Point mutations in a nanobody designed against a bacterial ParB/Srx family N-terminal domain-containing protein

The target, a bacterial ParB/Srx family N-terminal domain-containing protein, is modelled with this sequence: KTFMILPWAGCSLNPKDIHFMQSSIKNQTGAHTVLDNAKALSNGSLKPSDLPAIKVWKDPSGKIWTLDHRRLAAFKIAGLNEVPVQWATPKEIAGQMWKMTTKTNGESIILKLGDGIKQIIGG

The starting nanobody, numbered sequentially rather than by an antibody scheme, is: QVQLVESGGGLVQAGGSLRLSCAASGFTIGDYDTAWYRQAPGKEREWVAAIISSDGTTKYADSVKGRFTISRDNAKNTVYLQMNSLKPEDTAVYYCYVISDNEYWGQGTQVTVSA

A model of the two together, with the target as the first chain:
């Protein structure tokens, strides 16, 4: 008896094509930092598939934005060319539009390291 | 282990005020963006207010601007929603929301505004 196997075509994008809604984020993310995750992604001890897919959405001009800034920052620092994504629903987009604070049209984000120290990601 | 507990809901007459609290345990709430959502009977959950962790920026839905204020007390690991000039249409279950590696929701607290 044949089981029906539906190949879910994973959605992936190049982090270079994805933009930050927020102007800044803090380095700390739970038990880890953005920089720690970026290092682990760079050396292969953490794979993009080990993390929840970042949610992305496309505006009317075709520009792609993420709801998940810390992971995108880690992906960009790590220099990855392909990461798993999930397309956000219209409800998710509307409910999270409050994140739109970018001053660089989504090209960069300030990573706050603490004690006034910061790093610009992207650009 | 992440836990969010809302409190401060209740029954209040129109024009009145309530302050909701969202107390966090298992993590530092000031490290994360925090939002309040609400869900009225028979309606979809809707966003109400948010505070962005990195710079303290606050944002509000148009229906509550000027009446509601979100704030954070890092010493108490708590986010608040001060609700003034309450209207019957503010009646809903109010939920605290945090996103980190995963989405976290509190259990909700009922706010009922009588005419």
């Amino acid at each position: 008896k044949t089981f029906m196997i539906l190949p879910w075509a994973g959605c992936s994008l190049n982090p270079k094509d994805i933009h930050f809604m927020q102007s800044s984020i803090k380095n700390q993310t739970g038990a880890h930092t953005v920089l720690d995750n970026a290092k682990a992604l760079s050396n292969g001890s953490l794979k993009p598939s080990d993390l929840p897919a970042i949610k992305v959405w496309k505006d009317p001009s075709g520009k792609i934005w993420t709801l998940d800034h810390r992971r995108l920052a880690a992906f960009k620092i790590a220099g990855l060319n392909e990461v798993p994504v999930q397309w956000a629903t219209p409800k998710e987009i509307a409910g999270q539009m409050w994140k739109m604070t970018t001053k660089t049209n989504g090209e960069s984000i300030i990573l706050k390291l603490g004690d006034g120290i910061k790093q610009i990601i992207g650009g | 282990q992440v836990q969010l507990v809302e409190s401060g809901g209740g029954l209040v007459q129109a024009g009145g005020s309530l302050r909701l609290s969202c107390a966090a345990s298992g993590f530092t709430i000031g490290d994360y963006d925090t939002a309040w959502y609400r869900q009225a009977p028979g309606k979809e959950r809707e966003w109400v207010a948010a505070i962005i962790s990195s710079d303290g920026t606050t944002k509000y839905a148009d229906s509550v601007k000027g009446r509601f204020t979100i704030s954070r007390d890092n010493a108490k690991n708590t986010v608040y929603l001060q609700m003034n000039s309450l209207k019957p249409e503010d009646t809903a279950v109010y939920y605290c929301y945090v996103i980190s590696d995963n989405e976290y929701w509190g259990q909700g607290t009922q706010v009922t505004v009588s005419a």

All structures and changes in binding described here are computational predictions, not measurements.

The first variant carries D33→G in CDR1 and is predicted to bind far more weakly than the starting design, which serves as the initial reference. The nanobody's D33 lies against W98, a tryptophan in a target helix. With glycine there, the complex cannot be modelled reliably. Removing the side chain plausibly takes support away from the indole ring and loosens the loop.

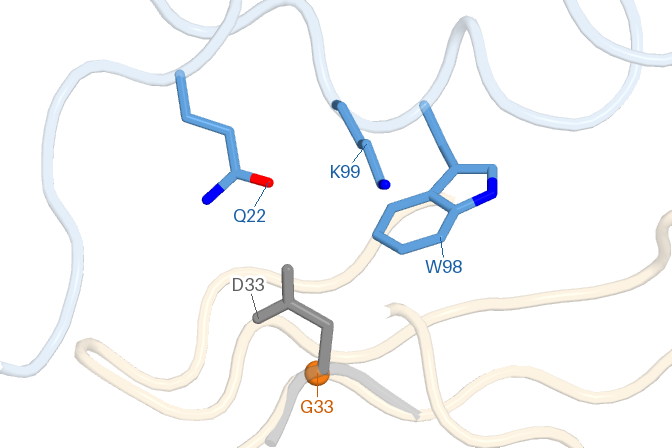
D33→G laid onto the reference pose near target Q22, W98 and K99, with the old side chain in gray, the new residue in orange and target residues in blue. Each close-up shows one of several predicted models, with close polar atoms joined by dashes; only those that persist from model to model count as bonds in the text.

With D31→K, also in CDR1, predicted binding is much weaker. The aspartate rests against target Q28 and hydrogen-bonds through its backbone to target R70, whereas the lysine variant finds no dependable binding arrangement. A long, positive side chain may be unwelcome so near target R70 and K26.

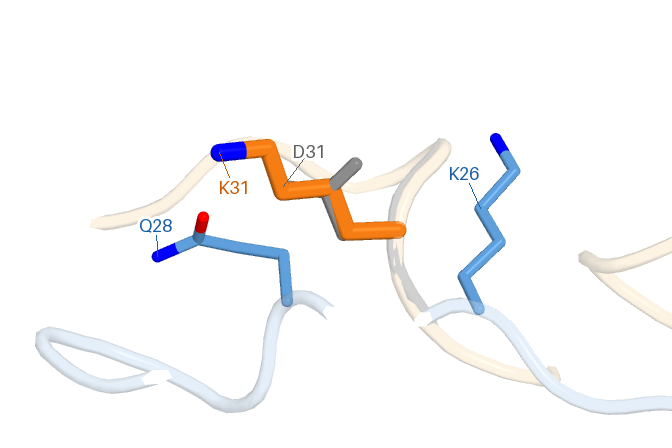
D31→K superimposed on the reference pose, with target K26 and Q28.

The CDR2 mutation T57→I ranks higher than the reference. Threonine makes no persistent contact with the target, and isoleucine only grazes target T101, in a loop. Exchanging a hydroxyl for a larger hydrocarbon group may cover a little more surface, but so light a touch does not fully explain the gain. This variant becomes the reference.

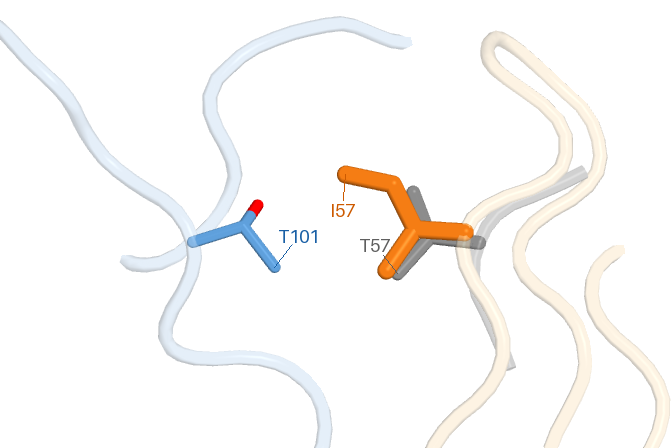
T57→I beside target T101.

On that background, D33→V is predicted to bind far more weakly. The aspartate's contact with target W98 gives way to a complex with no reliable placement. Valine is hydrophobic and might seem a natural partner for tryptophan, yet it fares poorly, as glycine does. Together the two variants suggest that the shape or polarity of aspartate matters here.

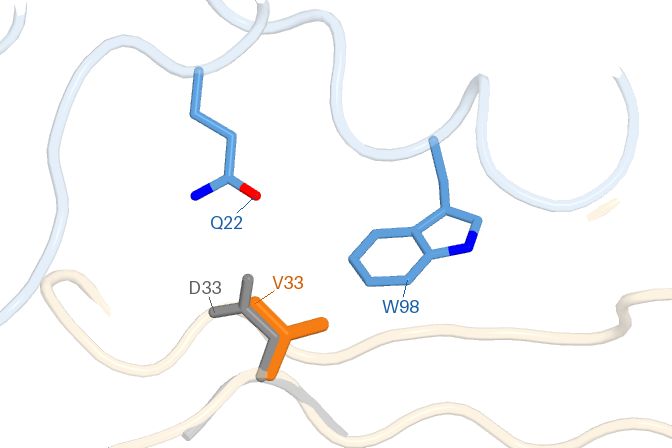
D33→V laid onto the reference pose, with target Q22 and W98.

In CDR3, E103→M ranks far lower. The nanobody's glutamate only brushes target K55 and Q96, yet with methionine the binding mode becomes uncertain. Methionine has a similar reach but no charge, so the loss may reflect an attraction to the target lysine, which can act without close packing.

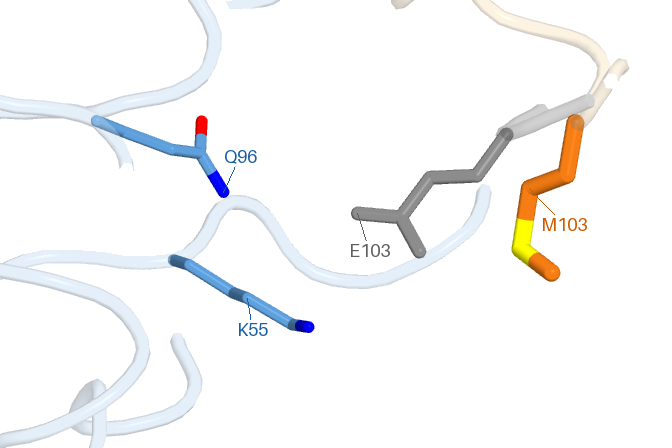
E103→M overlaid on the reference pose, with target K55 and Q96.

Predicted binding is much weaker for A50→F, in CDR2. The alanine methyl group sits directly against target W98, and the phenylalanine variant yields no trustworthy model of the complex. Aromatic rings can stack well, but this one probably claims the space that the target's tryptophan needs.

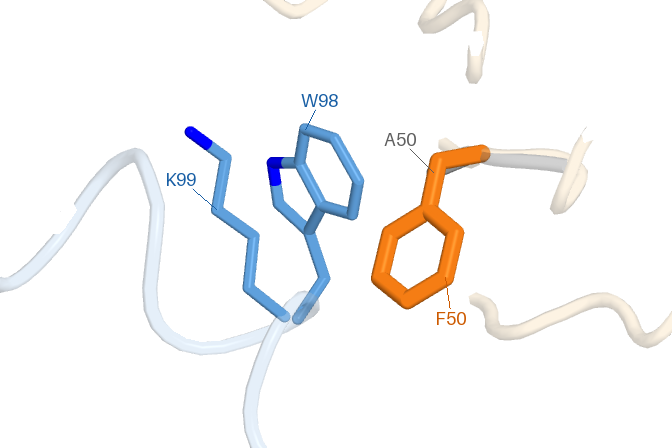
A50→F placed on the reference pose, with target W98 and K99.

The variant with D55→E, in CDR2, is predicted to bind more tightly. Aspartate makes only glancing contact with target S23, S24 and K112. Glutamate hydrogen-bonds to both the backbone and side chain of target S23, and it also lies against and hydrogen-bonds to target T101. The extra methylene appears to bring the same charge within reach of these polar partners. Elsewhere, the nanobody's Y32 settles against target Q28 and its D101 against target G30, while its K59 trades packing with target W98 for a hydrogen bond to that residue's backbone. The mutation joins T57→I in the reference.

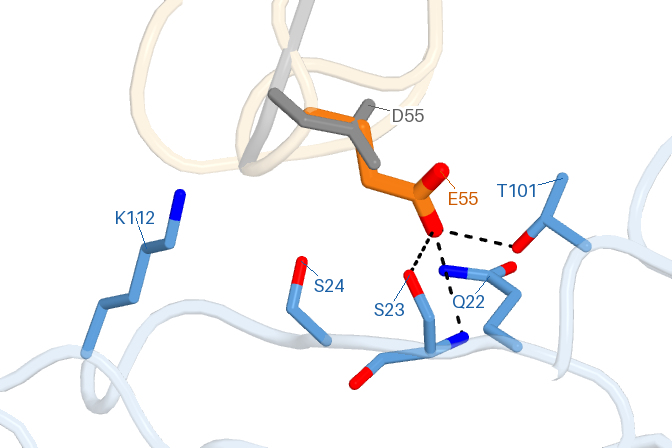
D55→E with target Q22, S23, S24, T101 and K112.

For I52→L, nearby in CDR2, predicted binding is stronger. Both isomers lie against target W98, and the recognizable differences are in their neighbors. The nanobody's S54 moves its hydrogen bond from the backbone of target S24 to that of I25, and its E55 gives up target S23 for a hydrogen bond to target Q22. Leucine branches farther from the backbone than isoleucine, which may let the loop seat differently while keeping a hydrophobic surface against the tryptophan. The reference now carries I52→L, D55→E and T57→I.

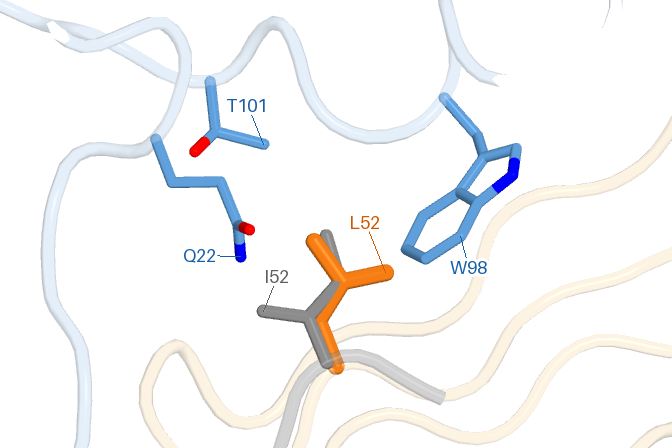
I52→L with target Q22, W98 and T101.

K59→V, in CDR2, ranks far below this reference. Here the nanobody's lysine both lies along target W98 and hydrogen-bonds to its backbone, combining a hydrocarbon stem with a polar tip. The valine variant cannot be positioned on the target with confidence. Its short side chain has no hydrogen-bond donor and is unlikely to cover the same stretch of the tryptophan.

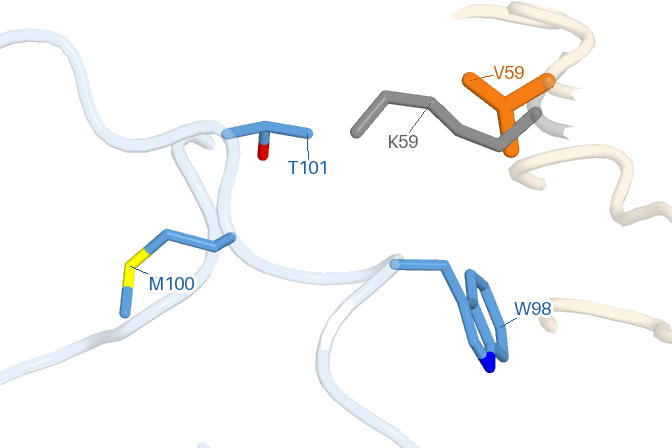
K59→V laid onto the reference pose, with target W98, M100 and T101.

The S53→T variant, another change in CDR2, is predicted to bind much more weakly. Serine only skims target K26, in a strand, and threonine presses more fully against it. However, the nanobody loses the hydrogen bonds from its E55 to target Q22 and from its K59 to the backbone of target W98. The added methyl group may nudge the loop out of place, so that closer local contact comes at the expense of interactions farther along.

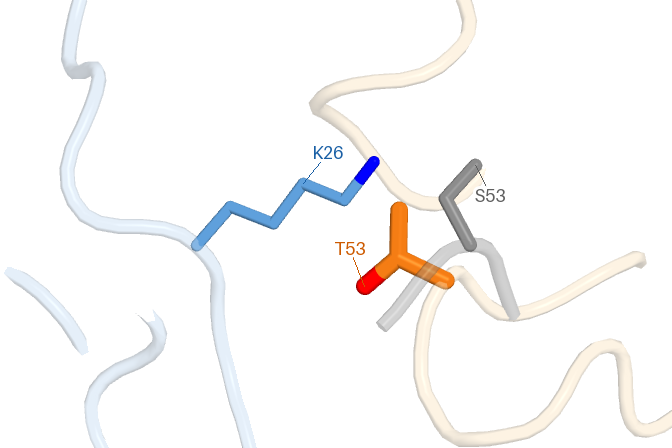
S53→T beside target K26.

At the adjacent position, S54→G leaves predicted binding far weaker. The nanobody's serine fits against target S24 and I25 and hydrogen-bonds to the side chain of the former and the backbone of the latter. It also bonds through its own backbone to target K112, and glycine keeps only that interaction. The nanobody's E55 forms a salt bridge with target K103 but lets go of Q22 and T101, and its W47 loses contact with target G95. The serine side chain thus seems to anchor CDR2 to these target strands.

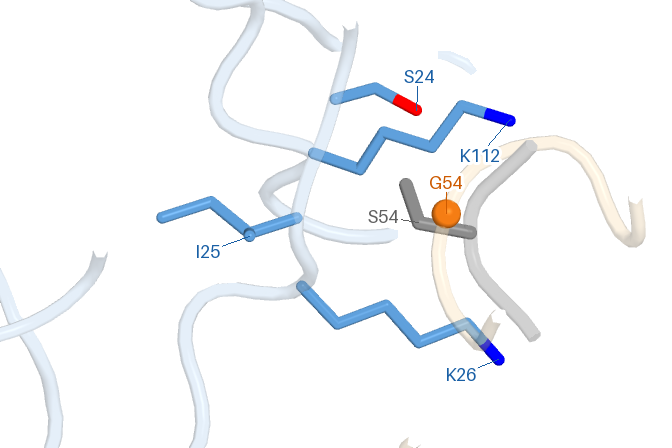
S54→G with target S24, I25, K26 and K112.

G30→A, in the nanobody's CDR1, ranks about level with the reference. Glycine and alanine make the same hydrogen bond to target K26 through their backbone. The methyl group adds no contact and appears simply to be tolerated. The reference keeps its glycine.

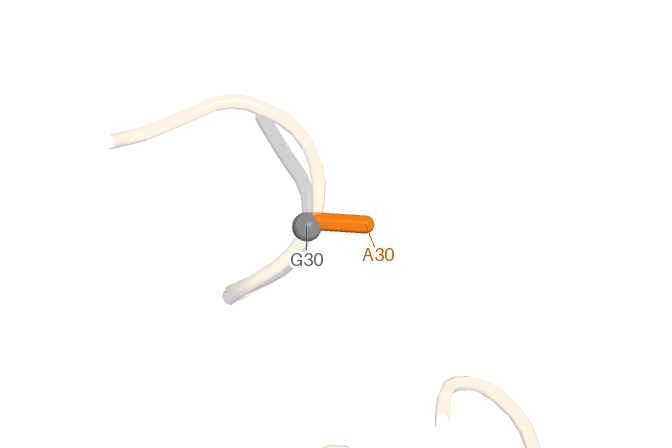
G30→A in the nanobody, with no target residue close enough to be drawn.

With S53→G, the nanobody is predicted to bind far more weakly. The serine's faint contact with target K26 is replaced by a complex too uncertain to interpret, and that contact alone hardly accounts for the loss. Since both threonine and glycine are unfavorable, serine may serve mainly to maintain the shape of CDR2, with one substitute too bulky and the other too flexible.

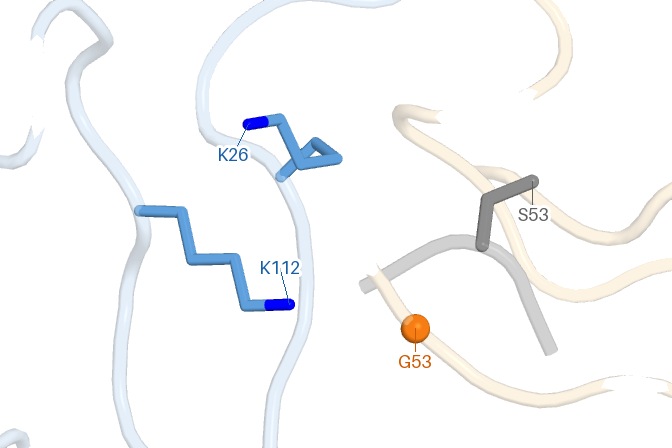
S53→G with target K26 and K112.

The CDR3 mutation D101→Y ranks much lower. The nanobody's aspartate lies against target G30, in a loop, and the tyrosine variant has no well-defined binding mode. A large ring may not fit where the nanobody comes so close to the target backbone. The lost negative charge could also matter near target R70, and this variant does not separate the two effects.

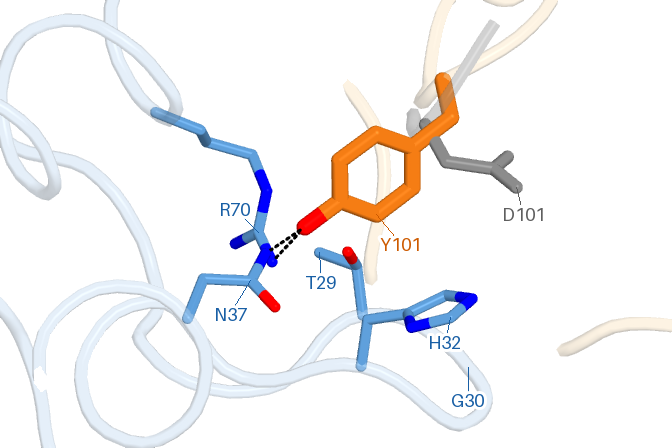
D101→Y with target T29, G30, H32, N37 and R70.

Predicted binding is weaker with S54→T. Threonine retains the hydrogen bond to target S24 and lies against S24, I25 and K112, but it lacks serine's hydrogen bonds to the I25 backbone and to K112. The nanobody's E55 exchanges its bonds to target Q22 and T101 for a salt bridge with target K112, and its K59 no longer bonds to the backbone of target W98. Keeping a hydroxyl may explain why the penalty is milder than for glycine, while the extra methyl group seems to disturb the loop's fit.

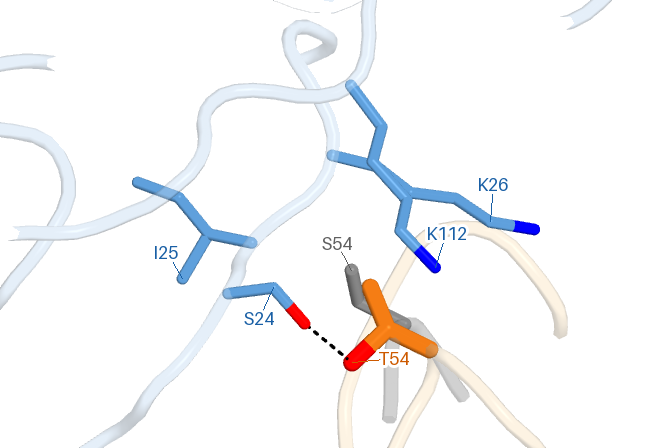
S54→T with target S24, I25, K26 and K112.

The D31→Y variant is predicted to bind more weakly than the reference. Tyrosine preserves the aspartate's contact with target Q28 and its backbone hydrogen bond to target R70, and it additionally reaches target G30. The nanobody's S53 also gains a hydrogen bond to target K26. These added contacts do not explain the decline. As with lysine, a large side chain may suit this site poorly.

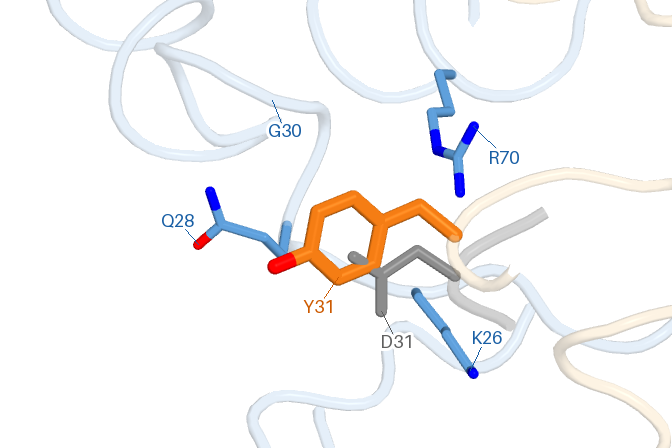
D31→Y with target K26, Q28, G30 and R70.

For D31→N, predicted binding is essentially unchanged. Asparagine, like aspartate, rests against target Q28 and bonds through its backbone to target R70. The negative charge therefore appears dispensable. Taken with lysine and tyrosine, this points to a preference for a compact polar residue without positive charge. Aspartate stays in the reference.

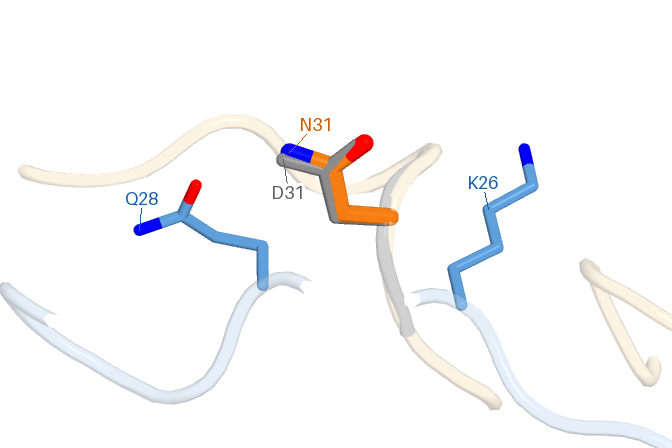
D31→N with target K26 and Q28.

S54→H ranks far lower than the reference. Histidine still touches and hydrogen-bonds to target S24, but serine's interactions with target I25 and K112 disappear. The nanobody's E55 loses its bonds to target Q22 and T101, and its D101 leaves target G30. The imidazole ring is probably too large for the site. Of the residues tried here, only serine seems to combine hydrogen bonding with a small enough size.

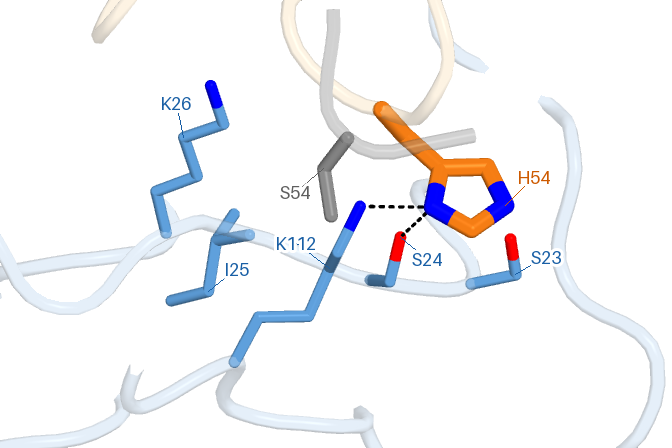
S54→H with target S23, S24, I25, K26 and K112.

The best design overall carries I52→L, D55→E and T57→I, all in CDR2. It is predicted to bind far more tightly than the starting nanobody, and its interface is modelled with confidence. Its sequence is: QVQLVESGGGLVQAGGSLRLSCAASGFTIGDYDTAWYRQAPGKEREWVAAILSSEGITKYADSVKGRFTISRDNAKNTVYLQMNSLKPEDTAVYYCYVISDNEYWGQGTQVTVSA

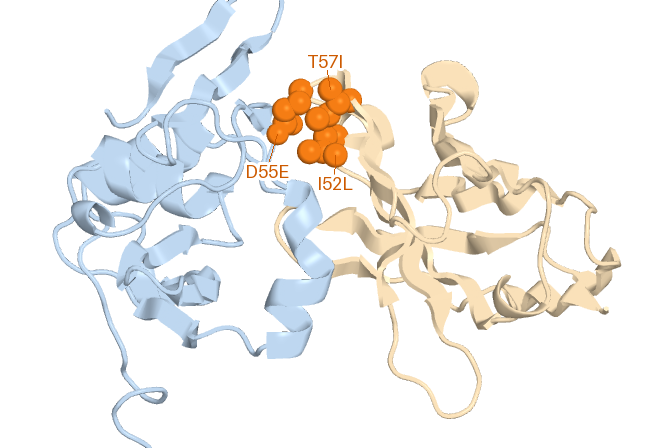
The whole final complex, with the target in pale blue, the nanobody in pale orange and the side chains that differ from the start as orange spheres.

The predictions favor a binder that closely surrounds target W98. In the best design, the nanobody's D33, A35, Y37, W47, A50, L52 and K59 all contact this residue. Small alanine is preferred to phenylalanine at nanobody position 50, and leucine to isoleucine at 52. Lysine at 59 offers both length and a hydrogen-bond donor, while aspartate at 33 also bonds to target Q22 in the final model. The framework contributes through Y37 and W47 against target G95 and through a salt bridge from E44 to target K91, although no variant tests these residues.

Around that center, the predictions favor precisely sized polar side chains. The nanobody does best with serines at 53 and 54 facing the target strand from S24 to K26, glutamate at 55 reaching target Q22 and T101, and hydrophobic isoleucine at 57 close by. In CDR1, position 31 accepts aspartate or asparagine beside target Q28, and position 30, which bonds through its backbone, accepts glycine or alanine. In CDR3, the favored residues are aspartate at 101, against target G30, and glutamate at 103, which forms a salt bridge with target K55 in the final model. The changes the predictions disfavor are large side chains at nanobody positions 31, 50, 54 and 101, glycine or β-branched residues at 33, 53 and 54, and hydrophobic replacements for K59 and E103. An added contact is of little predicted value when it costs the hydrogen bonds that CDR2 already makes.